User: A cysteine lies in a loop on this redoxin domain-containing protein from Algoriphagus, and a minibinder is being designed against the surface around it.

Target: MKETILIILLFLSITFQGFSQRIEDLSTTDVISGKVITLGEIPINKGLILISHSMECPFADMYANRLKFLISEYSSQGFAFHLINPSKEENQTPETLKTFMQESGISVPYLLDPEQEWTKYFKITKIPEVILITNGENGFEIAYRGAFDNNPQAEGSVTDRYFERAINQILKGQKPGPPQVRAMGCNVKTF

Starting binder: DEDDDDEEFAKEYAENMISYLKWKAKRLRKEGKSPDQIKEALKDAREYFIDEVEDNFEDMRRR

Structure prediction before any mutation:
């Protein structure tokens, strides 16, 4: 009994010491399917694209049509798009978010992040903020992060499409450069 | 040099939010929303805009 208890405590201690947040173990609820999504189980061909979102963010509203276009253009080219909501707003319930997505005509997973586990792991600070993840020889990497383009308010005045450039570089077998461009958006409040 | 970049970012941010409010009001009028519905929709956006401007300045001054 004494040695058995000591062995169990040793295993518990090893388990706690070995517990670290791995990118592939990140999991949360998708409001569209109602199912738990685990990042490591998402089918990734060319990349996984996470985009922070909130219903109440004006910058998310400004980018809505461009996001629809990007999903339509690149989903069939091996990129999985997921939206993620770092908000803790009472009016953004799973049901409200699902209805919003259905009405918007956007058909991709929409992830809750009520404990901000994903938000903190990826250090998401803006909405919208793009996180482009690849899984290659070195495992999971953030290949690009930041802005979609250089003009939230006026798509017709865009002169630099940072995110599409990063996607097209990956499609050519290249690493994105620059790998990060400052996003202009709503601040994510960490709690 | 970093202060100049932060000031330009804040100016561009404010210009984007002002343009958004105008754009949203025009769109809601085209959708047939009442003046009260438009006022309420823009109230939340204005409050969000003000809070975000203050937060961006605070964040820029800290780092």
């Amino acid at each position: 009994m004494k040695e058995t208890i000591l062995i169990i405590l040793l295993f518990l201690s090893i388990t706690f010491q070995g517990f670290s947040q791995r990118i592939e173990d990140l999991s949360t609820t998708d409001v569209i399917s109602g199912k738990v999504i685990t990042l490591g189980e998402i089918p990734i061909n060319k990349g996984l694209i996470l985009i922070s979102h909130s219903m109440e963010c004006p910058f998310a509203d400004m980018y809505a049509n461009r996001l629809k276009f990007l999903i339509s253009e690149y989903s069939s080219q091996g990129f999985a798009f997921h939206l993620i909501n770092p908000s803790k707003e009472e009016n953004q319930t799973p049901e409200t978010l699902k209805t919003f997505m259905q009405e918007s005509g956007i058909s991709v997973p929409y992830l809750l992040d009520p404990e901000q586990e994903w938000t903190k792991y990826f250090k998401i600070t803006k909405i919208p903020e793009v996180i482009l993840i690849t899984n290659g020889e070195n495992g999971f990497e953030i290949a690009y992060r930041g802005a979609f383009d250089n003009n939230p308010q006026a798509e017709g005045s865009v002169t630099d499409r940072y995110f599409e450039r990063a996607i097209n570089q990956i499609l050519k077998g290249q690493k994105p450069g620059p790998p990060q461009v400052r996003a202009m958006g709503c601040n994510v409040k960490t709690f | 040099d970093e202060d100049d970049d932060d000031e330009e970012f804040a100016k561009e941010y404010a210009e984007n939010m002002i343009s958004y409010l105008k754009w949203k009001a025009k769109r809601l009028r085209k959708e047939g929303k009442s003046p009260d519905q438009i006022k309420e929709a823009l109230k939340d956006a204005r409050e969000y805009f003000i809070d975000e401007v203050e937060d961006n300045f605070e964040d820029m001054r800290r780092r």

How does the first mutation, E52H, fare?

Reply: Every structure and binding effect here is computed, with nothing measured. E52H is predicted to be damaging. It replaces an acid on the binder's second helix with an imidazole ring, but neither version docks convincingly, so contacts cannot explain why. The starting design remains the baseline, the best so far.

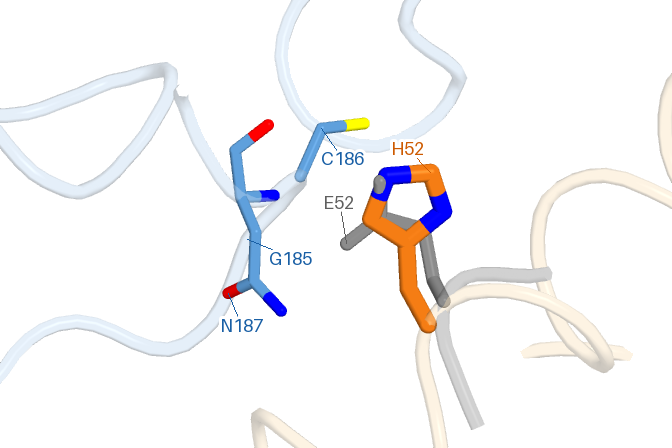
E52H near the target's Gly185, Cys186 and Asn187, with the old side chain gray, the new one orange and target residues blue. Dashes in these pictures mark polar contacts in a single prediction; only those that persist from model to model count as bonds in the text.

User: What about K30R, on the first helix?

Reply: The prediction is that it is tolerated, with no real change. The positive charge stays and the docking remains uncertain, so the baseline keeps Lys30.

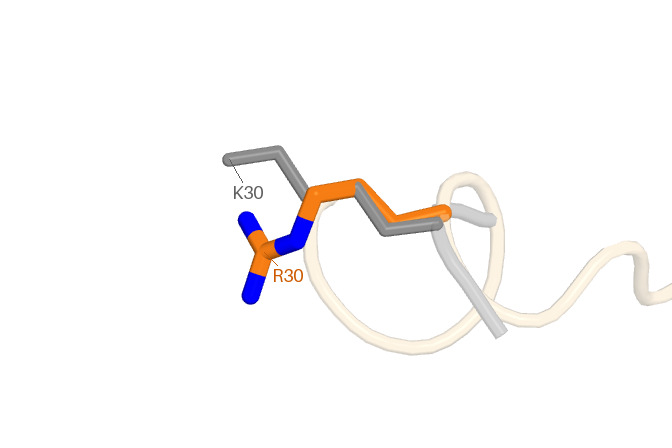
K30R, with no target residue close enough to draw.

User: And V53I?

Reply: This mutation is predicted to be neutral. Isoleucine adds one carbon to a branched side chain on the second helix, and there is still no dependable binding mode. Val53 stays.

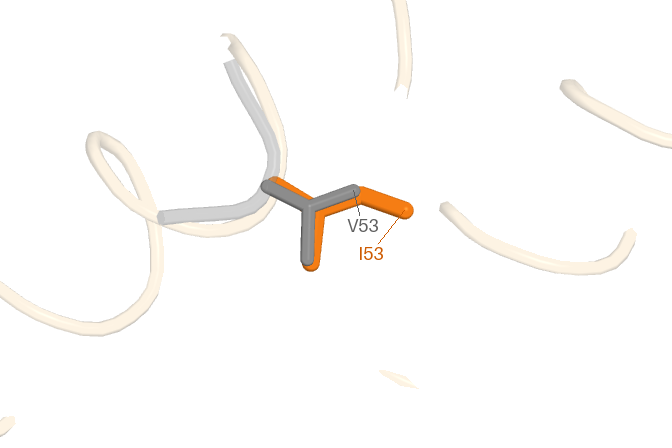
V53I, with no target residue within drawing range.

User: What does F49A do?

Reply: It is predicted to be advantageous and enters the baseline. The binder now settles onto the target, although Ala49, on the second helix, makes no lasting contact with it. The effect seems indirect: removing the bulky ring may let the helices sit together differently.

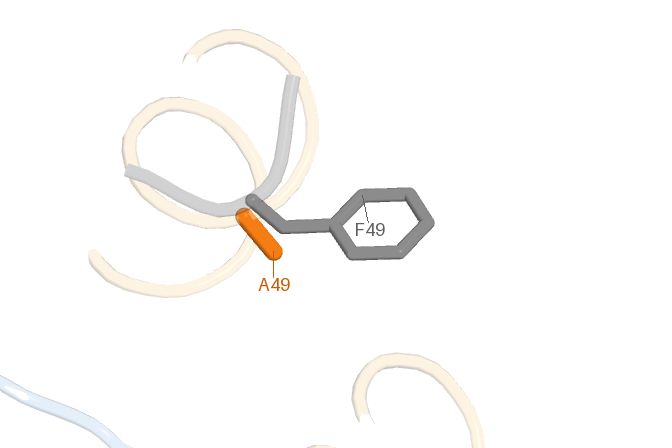
F49A, with no target residue nearby to draw.

User: How does I38R compare with that baseline?

Reply: It is predicted to be severely damaging and is dropped. Ile38, early in the second helix, has no stable contact with the target, yet with arginine the docking becomes uncertain. A charged group may disrupt the binder's own hydrophobic packing.

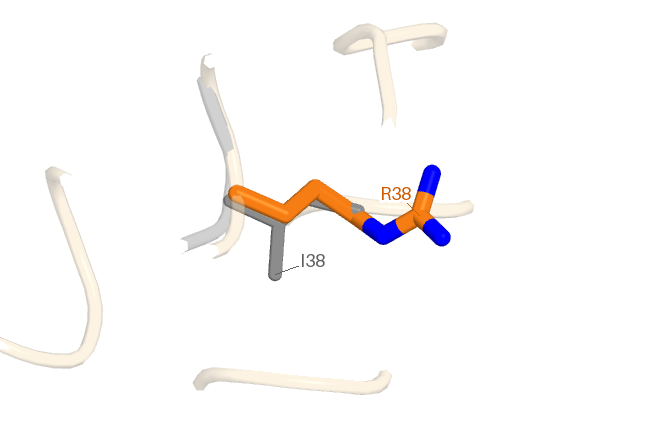
I38R laid onto the earlier design's pose, with no target residue close enough to show.

User: What happens with D59Q?

Reply: This step is predicted to be advantageous, so it carries forward. Near the end of the second helix, the binder's Asp59 only grazes the target's Asn187, whereas Gln59 rests against it. The longer, neutral amide plausibly reaches this polar loop better, although the binder's Tyr48 loses its contact with the target's Cys186.

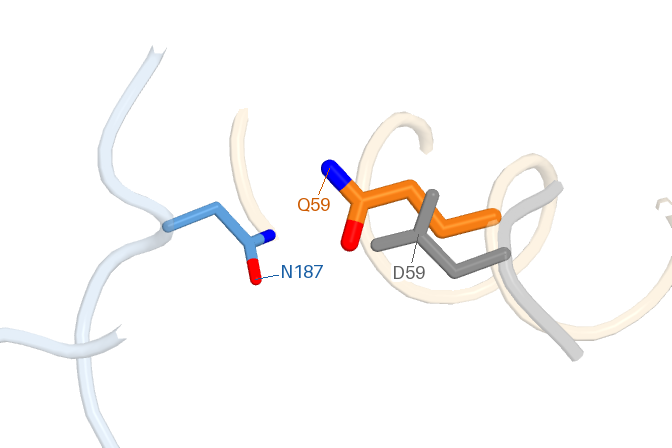
D59Q beside the target's Asn187.

User: And E12Q, on the first helix?

Reply: Heavily damaging, according to the prediction, so Glu12 stays. The glutamate lies against the target's Met184, while the glutamine variant has no reliable placement. Their shapes are so similar that the lost charge may be responsible, though no salt bridge to the target supports that.

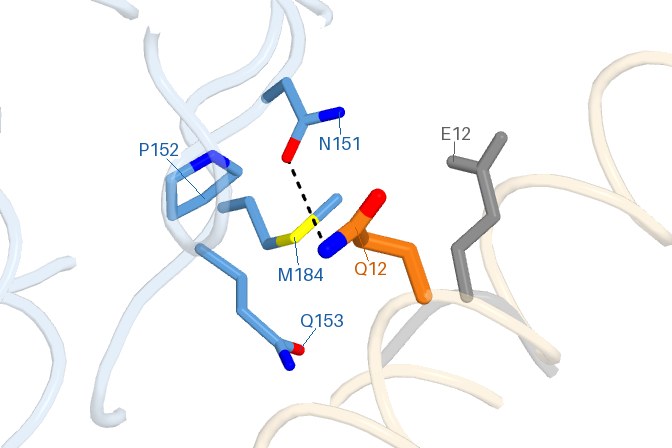
E12Q with the target's Asn151, Pro152, Gln153 and Met184.

User: How does Y20R turn out?

Reply: It is predicted to be very damaging and is not kept. The binder's Tyr20, on the first helix, covers the target's Pro58, Asp61 and Met62 and hydrogen-bonds to Asp61. Arginine could in principle pair with that acid, but no clear binding mode survives. A flexible, charged chain is probably a poor substitute for a ring against proline and methionine.

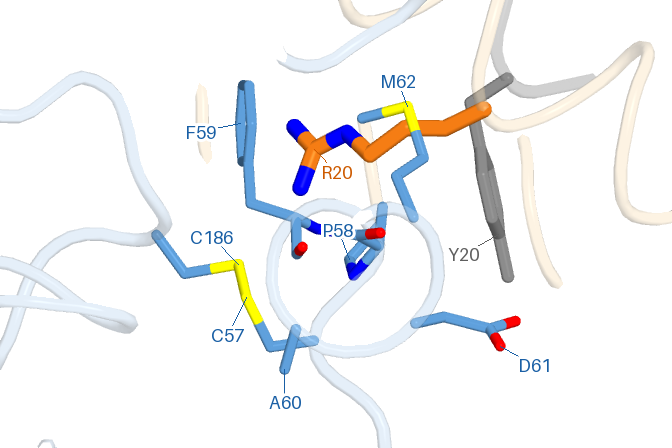
Y20R laid onto the earlier design's pose, near the target's Pro58, Phe59, Asp61 and Met62.

User: What about N16K, one turn earlier?

Reply: That is predicted to be strongly damaging too. The binder's Asn16 nestles among the target's Phe59, Pro152, Gln153 and Met184, hydrogen-bonding to the backbone of Gln153. With lysine, the docking is no longer trustworthy. This niche likely suits a short amide better than a long cation, and Asn16 remains.

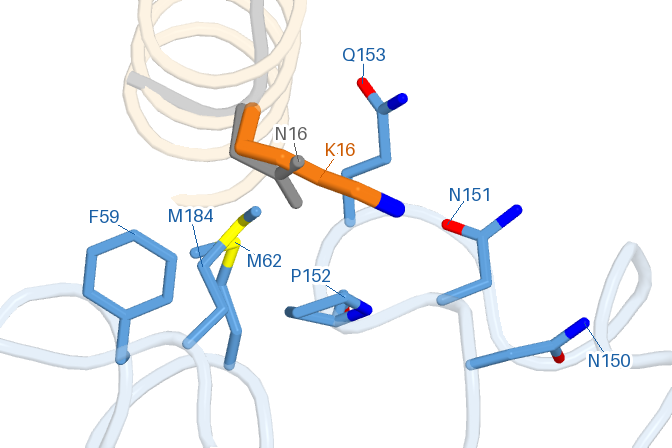
N16K laid onto the earlier design's pose, among the target's Phe59, Pro152, Gln153 and Met184.

User: What comes of E52Q?

Reply: It is predicted to be highly advantageous and joins F49A and D59Q in the baseline. Like the glutamate, Gln52 presses on the target's Cys186 and hydrogen-bonds to the backbone of Asn187, and the binder's Tyr48 now regains Cys186. An amide may preserve that bond without the cost of burying a charge. Removing the acid is not the whole story, since histidine fares poorly in the starting design, so shape or context probably matters too.

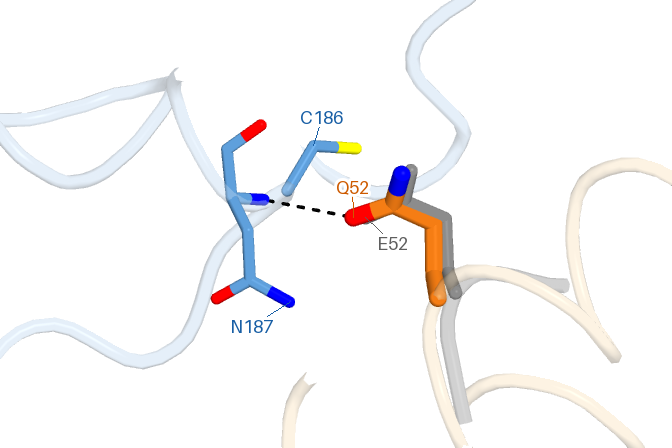
E52Q against the target's Cys186 and Asn187.

User: And R27I?

Reply: The mutation is predicted to be advantageous and is adopted. Arg27, on the binder's first helix, forms a salt bridge with the target's Asp61, while Ile27 has no persistent target contact. The contacts do not explain the gain, though the bridge may be dispensable because the binder's Lys24 can pair with the same acid.

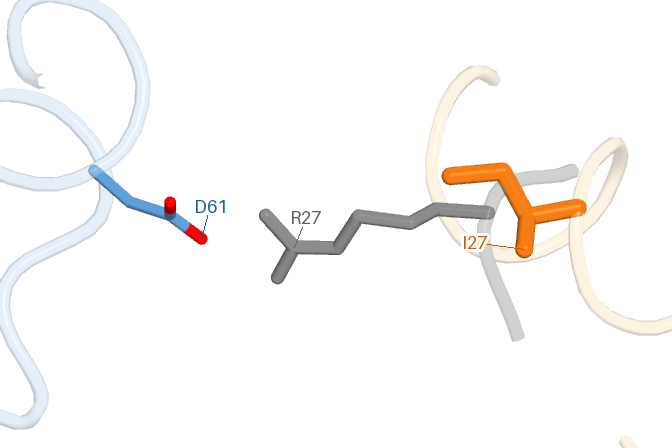
R27I near the target's Asp61.

User: How does E12L fare?

Reply: It is predicted to be very damaging, and the baseline stands. Here both glutamate and leucine merely brush the target's Met184, so contacts offer no explanation. Together with E12Q, this suggests that the negative charge matters, perhaps within the binder's own helix.

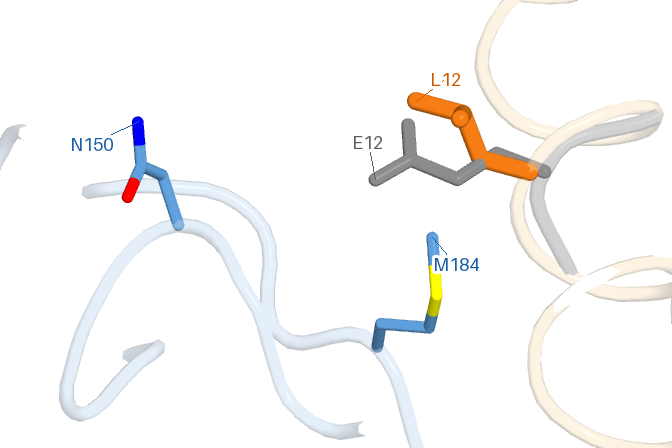
E12L with the target's Asn150 and Met184.

User: What is the effect of Y13F?

Reply: The predicted effect is severely damaging, so Tyr13 is retained. On the first helix, this tyrosine lies against the target's Phe59, Met184 and Gly185 and hydrogen-bonds to the Gly185 backbone. The phenylalanine variant docks differently, its ring meeting the target's Met62 and Gln153 instead. The hydroxyl thus appears to fix the binder's position.

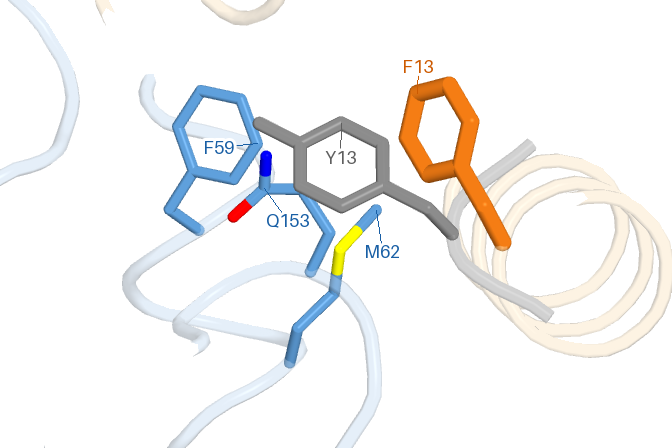
Y13F with the old binder laid onto the new pose, near the target's Phe59, Met62 and Gln153.

User: And Y48P, on the second helix?

Reply: This step is predicted to be heavily damaging and is discarded. The binder's Tyr48 spans the target's Glu56, Cys57, Pro58 and Cys186, and with proline no convincing complex forms. Proline removes the broad ring and also tends to kink helices, so either could be the cause.

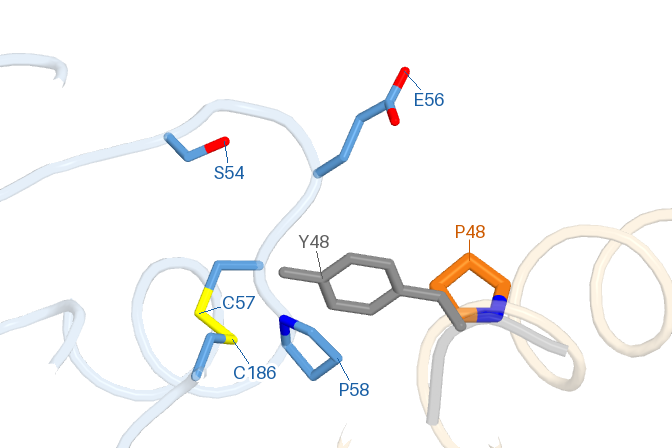
Y48P near the target's Glu56, Cys57, Pro58 and Cys186.

User: What does Y20F do?

Reply: It is predicted to be strongly damaging, leaving the baseline unchanged. Phe20 keeps the target's Pro58 but loses Met62 and Asp61, hydrogen bond included, and the binder's Lys24 loses its salt bridge to Asp61. New hydrogen bonds, from the binder's Tyr13 and Asn56 to the target's Asn187 and Lys126 respectively, do not compensate. Taken with Y20R, this suggests the position needs both ring and hydroxyl.

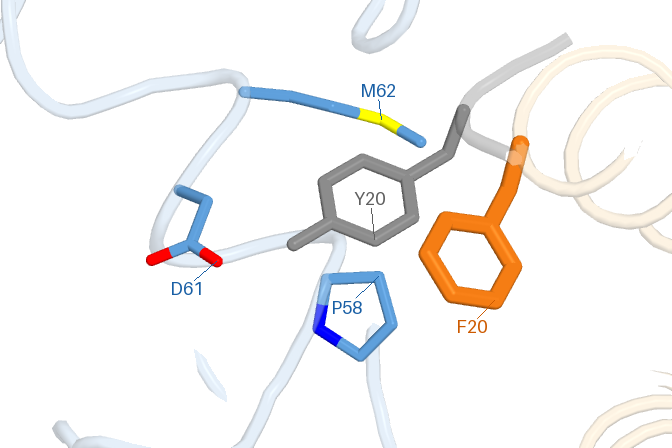
Y20F beside the target's Pro58, Asp61 and Met62.

User: How about K30R on the present baseline?

Reply: Again it is predicted to be tolerated, making essentially no difference. Neither side chain holds a contact with the target, and Lys30 stays.

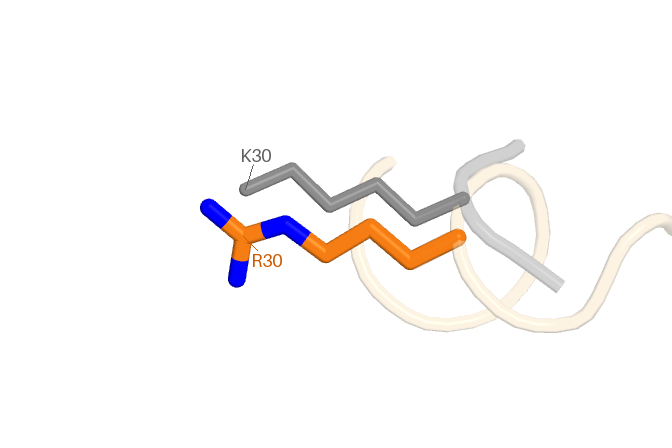
K30R, with no target residue near enough to appear.

User: Which design is best overall, and what does this target want?

Reply: The best carries R27I, F49A, E52Q and D59Q. It is predicted to bind far better than the start, with a confidently modelled interface.

Final binder: DEDDDDEEFAKEYAENMISYLKWKAKILRKEGKSPDQIKEALKDAREYAIDQVEDNFEQMRRR

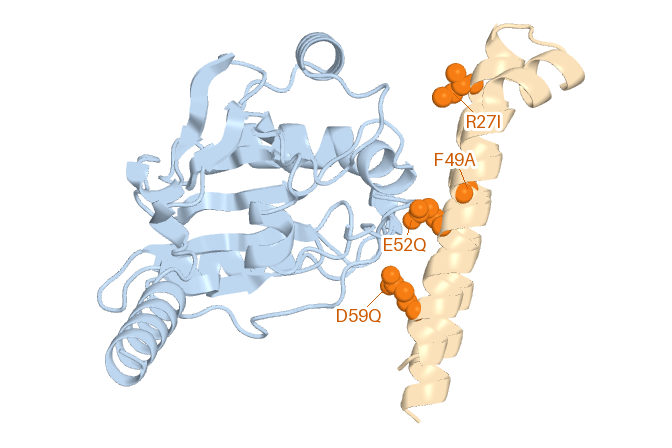
The final complex, with the target pale blue, the binder pale orange and side chains that differ from the start as orange spheres.

The predictions favor aromatic packing anchored by hydrogen bonds. On the binder's first helix, that means Tyr13 reaching the target's Gly185 backbone, Tyr20 reaching its Asp61, and compact Asn16 at its Gln153 backbone. The binder's Phe9, Met17 and Trp23, never varied, add cover over the target's Met184, Phe59 and Met62 respectively. Its Asp6 pairs with the target's Arg182, and its Lys24 with the target's Asp61.

On the second helix, they favor Tyr48 across the target's two cysteines and neutral amides at positions 52 and 59. Gln52 meets the target's Cys186 and Asn187, while Gln59 hydrogen-bonds to the target's Lys126 in the final model. Less directly, they favor alanine at binder position 49, isoleucine at 27 and 38, and glutamate at 12.

They disfavor removing the hydroxyl from Tyr13 or Tyr20, putting long cations at binder positions 16, 20 or 38, neutralizing Glu12, and placing proline at 48.